Client: My target is AnfO, a nitrogenase iron-iron accessory protein from Peptococcaceae: MPMDIAVYLGDNGKPTSLYEKGTLAVYQRRQGQWNIIRQKDFCPQENLGMKDLRQKMKDMIVFLESCKTLVGSSVTGIPYFELEKAHCSIWEYQGSPLEFLDYIMEKEEAEQLQREQQKVVTLPVPVETFHGCYRISLKEIQEQNTGFTSKQALLPFIRKGNFFSLEVLCNHIPPWLETEIQIGSLQGRSEVMGKNEIKLTITKKCCGT

My starting design is a 73-residue minibinder: STAELRAAARGHVRRFIEALARSEGNALYVEVVERRAAELDLEPIVAYLREQKSKGLPISPREIKRKIQRQID

Here is the predicted structure of the unmutated complex.
């Protein structure tokens, strides 16, 4: 099924900012050629209140229907958030539309295929090495686009607190873990083992430390 | 120029921080992420921007967000 791609066009026929006046054109590929199958003018008013700009984006999202890819010259702020909330892929380009539509289609198709294949990755689990002493590595999650986060792997274990020590091997200390150590009853000691390699040892904080 | 590419990369990092602050209610967490982002190695982003510009190709904010997240999450 060919993918539709929307482009927010300015007066010069090239992508423009979603804050400006433009024409939202939906392109469809048939037999190797891209054609506009529908379009709608949107007249932005600069300095619109957040409510008015959100409504403009809602109207654009309704007009997009099943099209989940949009190209602008720059997509920031409220337009960015509304499009992400609608699960719309965002692209930025300042050149003519026919120069990039095949590229975007190929990348979005590759992305979809990769998502279908990622289901074989498993979540790492802390392993007990001595009584009450655990070890885990976050390096694989941090190096790959797995769909899993370090928080998913570790927060439940840390909150249960059934450990004397937890050794975490990671590329960098996750911010959520840093905050958990700072506000919790935990103490962390890190050791740099090499480039992008940190050993963080987590123990429980005792009174007076 | 390299200076322009680094400025663009910082703009993308700022976009990431703004999105996080809007969606996250834990101020300490946002503060830690902001500190980490200030120390972020911009070269993976700059290299991506340079490659796309040299080939006349569009930019994917999703790909840039991934490069940021690899260094922070």
């Amino acid at each position: 099924m060919p993918m539709d791609i929307a482009v927010y066009l300015g007066d010069n026929g090239k992508p423009t900012s979603l804050y400006e006046k433009g024409t939202l054109a939906v392109y469809q590929r048939r037999q190797g050629q891209w054609n506009i199958i529908r379009q709608k003018d949107f007249c932005p008013q600069e300095n619109l209140g957040m409510k008015d700009l959100r409504q403009k984006m809602k109207d654009m999202i309704v007009f997009l229907e099943s099209c989940k890819t949009l190209v602008g010259s720059s997509v920031t702020g409220i337009p960015y958030f509304e499009l992400e909330k609608a699960h719309c892929s965002i692209w930025e380009y300042q050149g003519s539309p026919l120069e990039f539509l095949d590229y975007i289609m190929e990348k979005e198709e590759a992305e979809q295929l990769q998502r279908e294949q990622q289901k074989v990755v498993t979540l790492p689990v802390p392993v007990e090495t001595f009584h009450g002493c655990y070890r885990i590595s976050l390096k694989e999650i941090q190096e790959q686009n797995t769909g899993f986060t370090s928080k998913q792997a570790l927060l439940p274990f840390i909150r249960k607190g059934n450990f004397f020590s937890l050794e975490v091997l990671c590329n960098h200390i996750p911010p959520w873990l840093e905050t958990e150590i700072q506000i919790g009853s935990l103490q962390g000691r890190s050791e740099v083992m090499g480039k992008n390699e940190i050993k963080l040892t987590i123990t429980k904080k005792c009174c007076g430390t | 120029s390299t200076a322009e590419l680094r400025a663009a990369a910082r703009g993308h990092v700022r976009r990431f921080i703004e999105a996080l602050a809007r969606s996250e209610g834990n101020a300490l967490y946002v503060e830690v992420v902001e500190r980490r982002a200030a120390e972020l190695d911009l070269e993976p982003i700059v290299a991506y921007l340079r490659e796309q510009k040299s080939k006349g190709l569009p930019i994917s904010p999703r790909e840039i967000k991934r490069k940021i997240q690899r260094q922070i999450d």

How does it sit on the target?

Consultant: The structures and binding effects here are all computed, and none is measured. The binder's loop residue P58 rests against a hydrophobic target patch of W91, Y93, F100, Y103 and I104. Helix 1 meets target Y80, F81 and E92, helix 2 lies along target P175 to Q182, and helix 4 faces target glutamates E84, E108 and E111.

Client: What does R36S do in helix 2?

Consultant: R36 forms a salt bridge with target E178 and a hydrogen bond to the target's I173 backbone. Predicted binding is essentially unchanged. Serine only grazes target P175, so those polar links appear dispensable. The starting design remains the current lead, the basis for each variant until one improves on it.

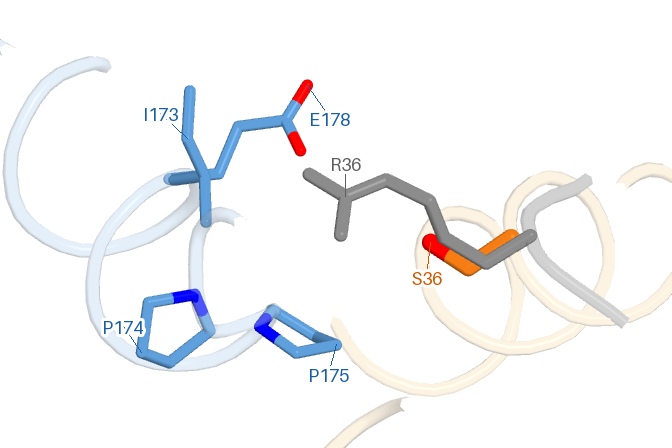
R36S is shown near target I173, P175 and E178, with the old side chain gray, the new one orange and target residues blue. These views use one predicted model apiece and draw its polar contacts as dashes; the description keeps to bonds found in a majority of the models.

Client: What about L28A, V32T and R62L together?

Consultant: In helix 2, L28 touches target T179 and Q182, and V32 touches target P175 and E178. In helix 4, R62 hydrogen-bonds to target S89, pairs with E108 and leans on E111. This variant is expected to reduce affinity. A28 makes only faint contact, T32 keeps just P175, and L62 has no stable partner. Lost packing or lost charge pairing could be responsible.

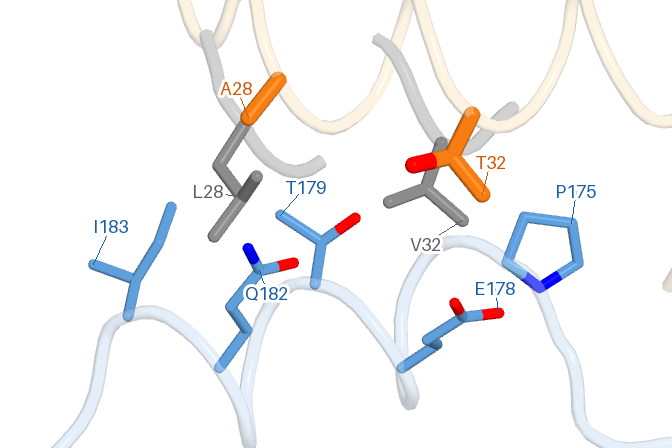
V32T and L28A are shown with target P175, E178, T179 and Q182.

Client: And V32A with P58N and P61N?

Consultant: V32 meets target P175 and E178, P58 covers the hydrophobic patch, and P61 in helix 4 contacts target I90 and E92. Expected affinity stays about level. A32 retains P175, N58 covers the same patch, and N61 touches target Y80 and I90, adding a backbone hydrogen bond to the latter. This may offset losses elsewhere, including binder R36's salt bridge.

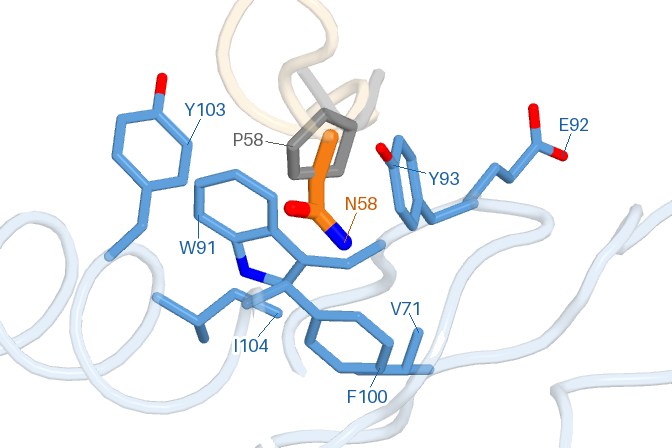
P58N is shown among target W91, Y93, F100, Y103 and I104.

Client: How do R62K, K65R and R66L fare in helix 4?

Consultant: The original residues pair with target E108, E84 and E111, respectively. The combination is predicted to weaken binding. R65 keeps E84, but K62 leaves S89 and E108 to pair with E111, and L66 merely brushes target N145. Poorer coverage of the acidic surface is a likely cause.

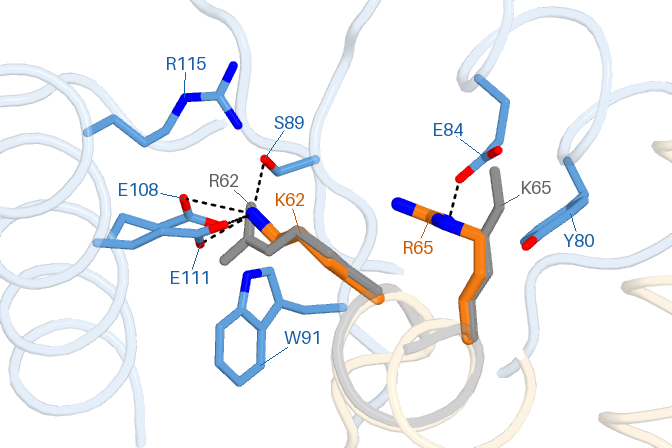
R62K and K65R are shown with target E84, S89, E108 and E111.

Client: What about R66N alone?

Consultant: R66 forms a salt bridge with target E111. The change is expected to reduce affinity. Asparagine finds no lasting contact, and binder R62 also slips off E111. As a single change, it suggests that the positive charge at 66 matters.

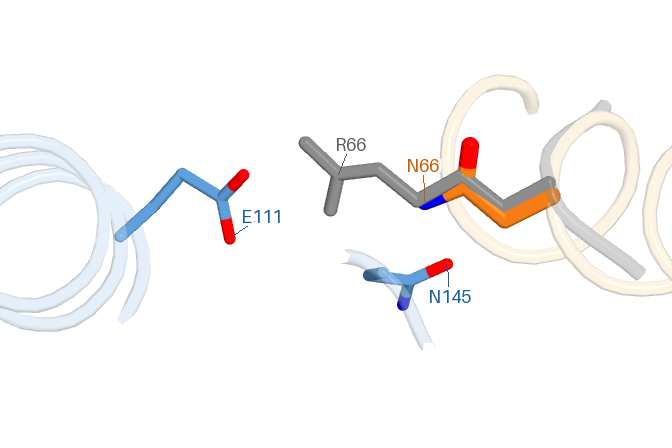
R66N is shown beside target E111 and N145.

Client: What happens with R36K?

Consultant: R36 links to target E178 and the I173 backbone. Little change in binding is predicted. Lysine preserves both links and touches target P175. Since serine fares similarly, this position seems tolerant.

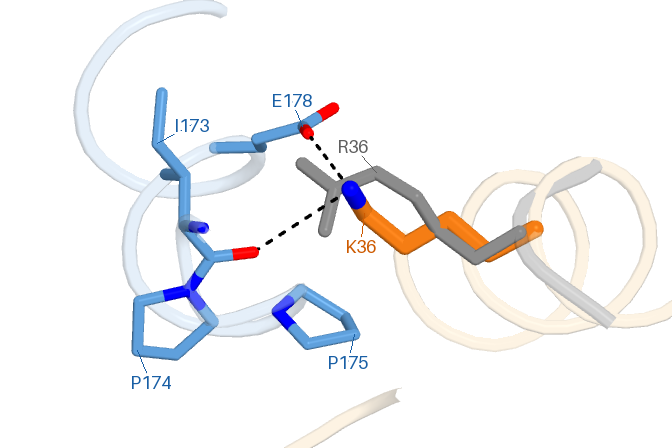
R36K is shown with target I173, P175 and E178.

Client: And I72L, at the end of helix 4?

Consultant: I72 rests against target P175, and its backbone hydrogen-bonds to target H172. Modelled affinity is about the same. Leucine keeps P175 but loses that bond, while binder R70 gains one to the target's E143 backbone, perhaps an even trade.

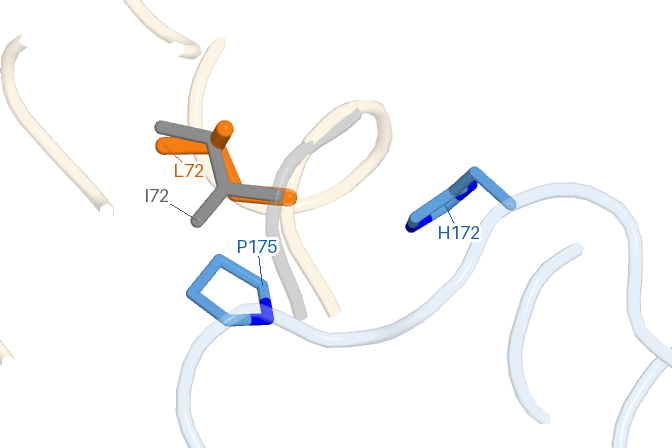
I72L is shown near target H172 and P175.

Client: What does R15K do in helix 1?

Consultant: R15 pairs with target E92, lies against Y80 and hydrogen-bonds to the V75 backbone. This change is predicted to strengthen binding. Lysine keeps all of these and adds target T76, while binder A19 reaches Y80. The smaller charged group may fit this site better. The variant becomes the current lead, so K15 carries forward.

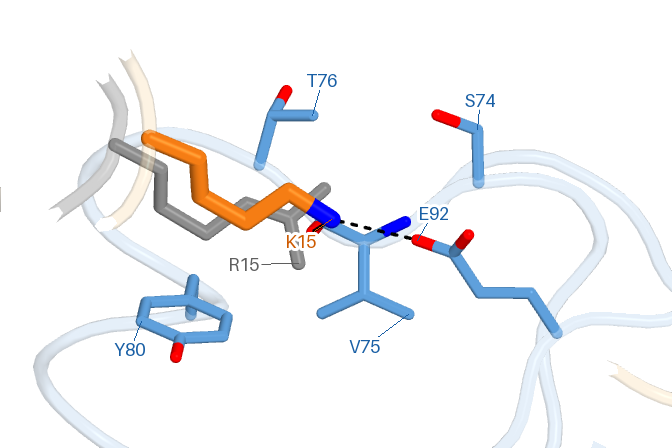
R15K is shown with target V75, T76, Y80 and E92.

Client: How about R22G, K65Q and R66Q?

Consultant: R22 in helix 1 touches target F81, close to the like-charged target R54. K65 and R66 pair with target E84 and E111. Together the changes are expected to reduce affinity sharply. G22 and Q66 have no stable contacts, Q65 hydrogen-bonds to target Y80 instead, and binder R62 loses target E108 and E111. The loss of helix 4's salt bridges probably contributes, and glycine may also destabilize helix 1.

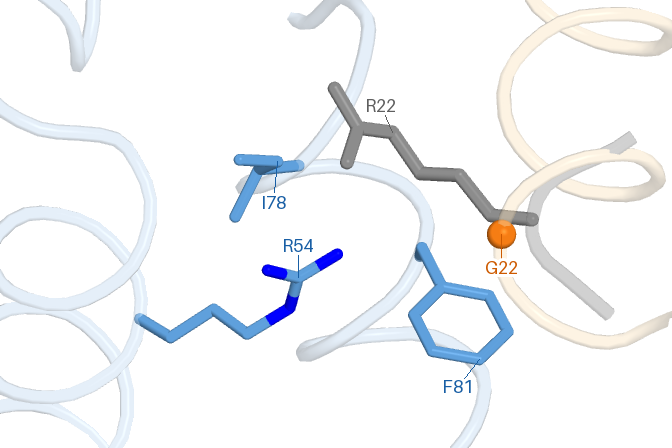
R22G is shown near target R54, I78 and F81.

Client: And P58V, K65Q and I72T?

Consultant: In the current lead, P58 sits on the hydrophobic patch, K65 pairs with target E84, and I72 only skims target H172 and P175. This set is predicted to weaken binding greatly. The binder cannot be placed reliably on the target, so there are no contacts to explain the result.

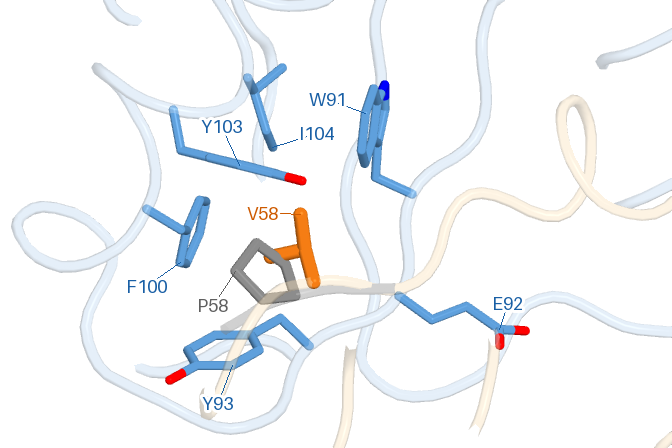
The P58V site is shown with target W91, Y93, F100 and Y103.

Client: What does K65E do by itself?

Consultant: K65 supplies the salt bridge to target E84. Reversing its charge is expected to reduce affinity. Glutamate now sits beside another negative charge, and a new hydrogen bond from binder D73 to target S150 apparently does not compensate. This site seems to prefer a positive side chain.

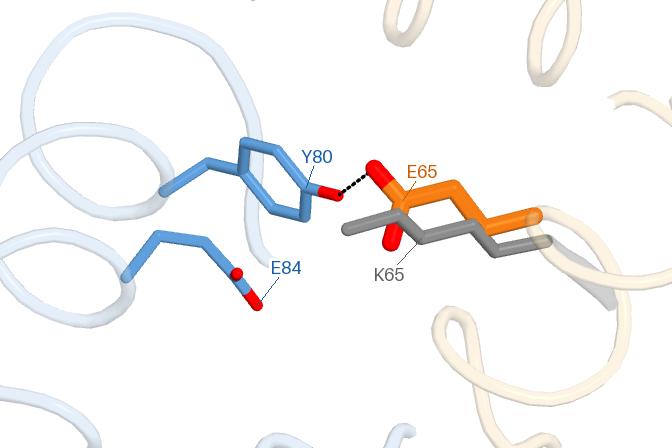
K65E is shown beside target Y80 and E84.

Client: What about V32R, L57M and R62N?

Consultant: V32 contacts target P175 and E178, loop residue L57 touches target Y103, and R62 engages target S89, E108 and E111. The variant is predicted to weaken binding substantially. R32 pairs with E178 and hydrogen-bonds to target Q182, while binder R36 loses its own bridge to E178. M57 keeps Y103, and N62 holds only E111. Losing arginine at 62 is a plausible cause, consistent with the earlier variants there, though none isolates it.

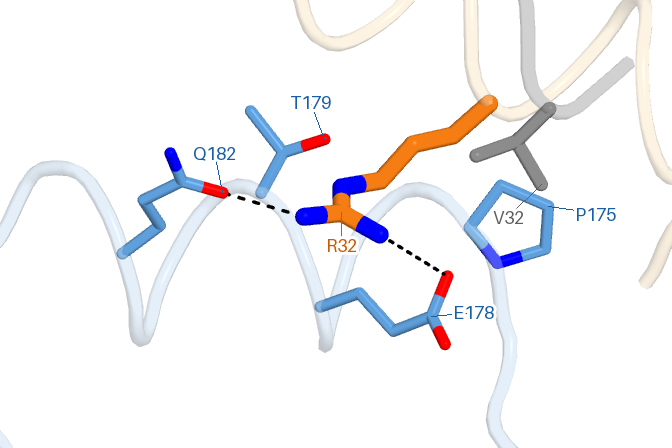
V32R is shown with target P175, E178 and Q182.

Client: And R35Q in helix 2?

Consultant: R35 also pairs with target E178. Affinity is expected to hold steady. Glutamine makes no persistent contact, while binder D73 gains a hydrogen bond to the target's S150 backbone. The bridge may be redundant with binder R36 nearby.

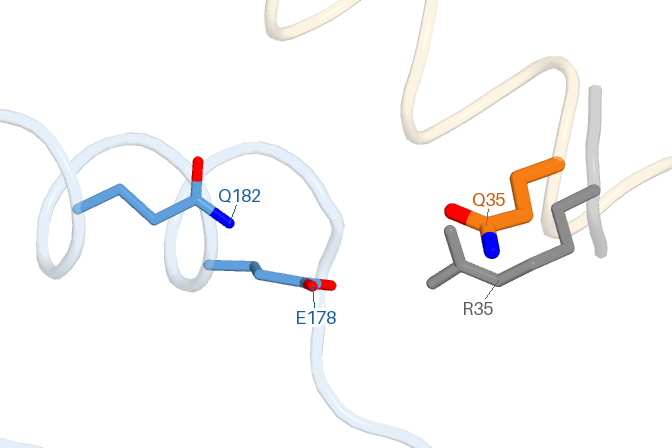
R35Q is shown near target E178 and Q182.

Client: How do K65Q, I72Y and D73T fare?

Consultant: K65 pairs with target E84, I72 lightly touches target H172 and P175, and the terminal D73 uses its backbone to bond to target Q142 and H172. These changes are expected to reduce affinity markedly. T73 keeps those bonds and Y72's backbone bonds to H172, but Q65 only grazes target Y80, and binder K15 loses its bond to target V75. Every variant containing K65Q does far worse, which casts suspicion on the lost charge, although other changes always accompany it.

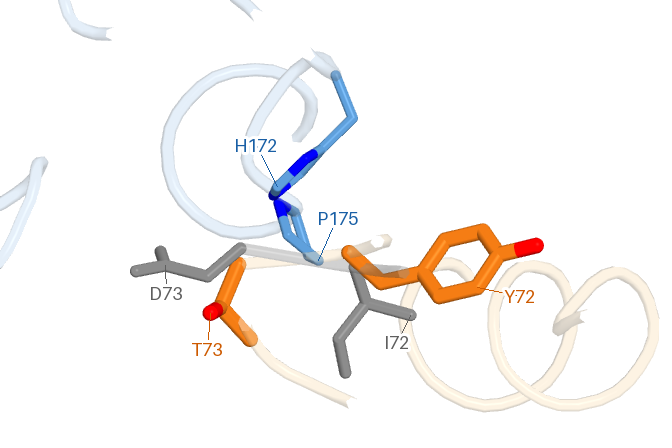
D73T and I72Y are shown with target H172 and P175.

Client: What does R70L do in helix 4?

Consultant: R70 makes only glancing contact with target H172. The prediction is for similar binding. Leucine settles against target E143 and Q144, and hydrogen bonds appear near the binder's tail, so extra contacts need not bring a gain. The current lead still carries only R15K.

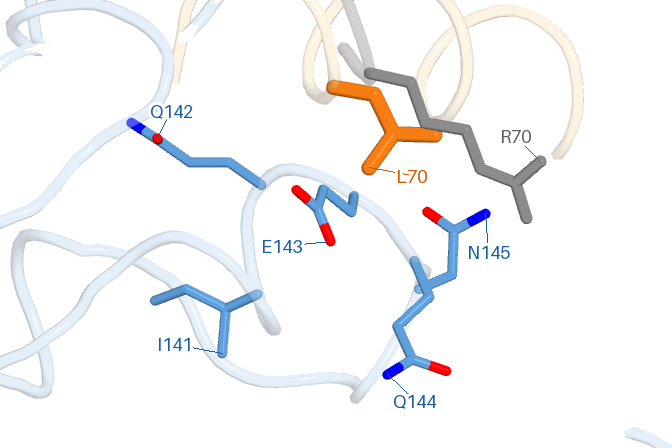
R70L is shown beside target Q142, E143 and Q144.

Client: And H12Y, N26D and Q69L?

Consultant: Each original residue has only marginal contact: H12 in helix 1 with target E92, loop residue N26 with target T179, and Q69 in helix 4 with target H172. This variant is expected to enhance affinity. Y12 lies against E92 and hydrogen-bonds to it, D26 touches target L155 and forms a salt bridge with target R159, and L69 has no regular partner.

The neighboring contacts also shift. Binder E24 pairs with target K151, binder L28 and Y29 reach R159 and K151, and binder Y29 and V32 leave target P175. Tyrosine's longer reach and the loop's complementary charge may both help, but their effects cannot be separated. All three changes join the current lead.

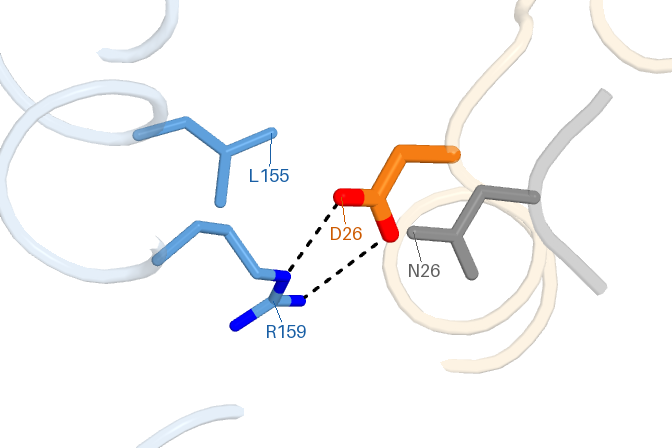
N26D is shown with target L155 and R159, with the old binder laid onto the new pose.

Client: Which design is best overall?

Consultant: The one carrying H12Y, R15K, N26D and Q69L. Together these are predicted to strengthen binding greatly over the start, and the interface is modelled with confidence. Its sequence is: STAELRAAARGYVRKFIEALARSEGDALYVEVVERRAAELDLEPIVAYLREQKSKGLPISPREIKRKILRQID

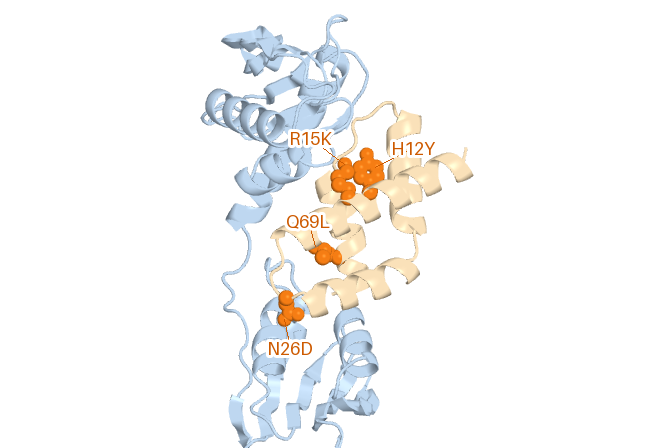
The whole final complex is shown with the target pale blue, the binder pale orange and side chains that differ from the start as orange spheres.

Client: What does this target want from a binder?

Consultant: The predictions favor positive side chains on helix 4, with R62, K65 and R66 facing target E108, E84 and E111. Single changes support this at 65 and 66, while the case for 62 rests on combinations. Near target E92, they favor lysine over arginine at binder position 15. Tyrosine at 12 and aspartate at 26, the latter facing target R159, are favored as part of a group.

Binder position 58 covers the hydrophobic patch. Proline serves there, asparagine is tolerated in one combination, and valine's own effect is unresolved. Binder positions 35, 36, 70 and 72 accept the single changes tried, without benefit. Above all, the predictions argue against neutralizing or reversing the charges at 62, 65 and 66, even when new contacts appear elsewhere.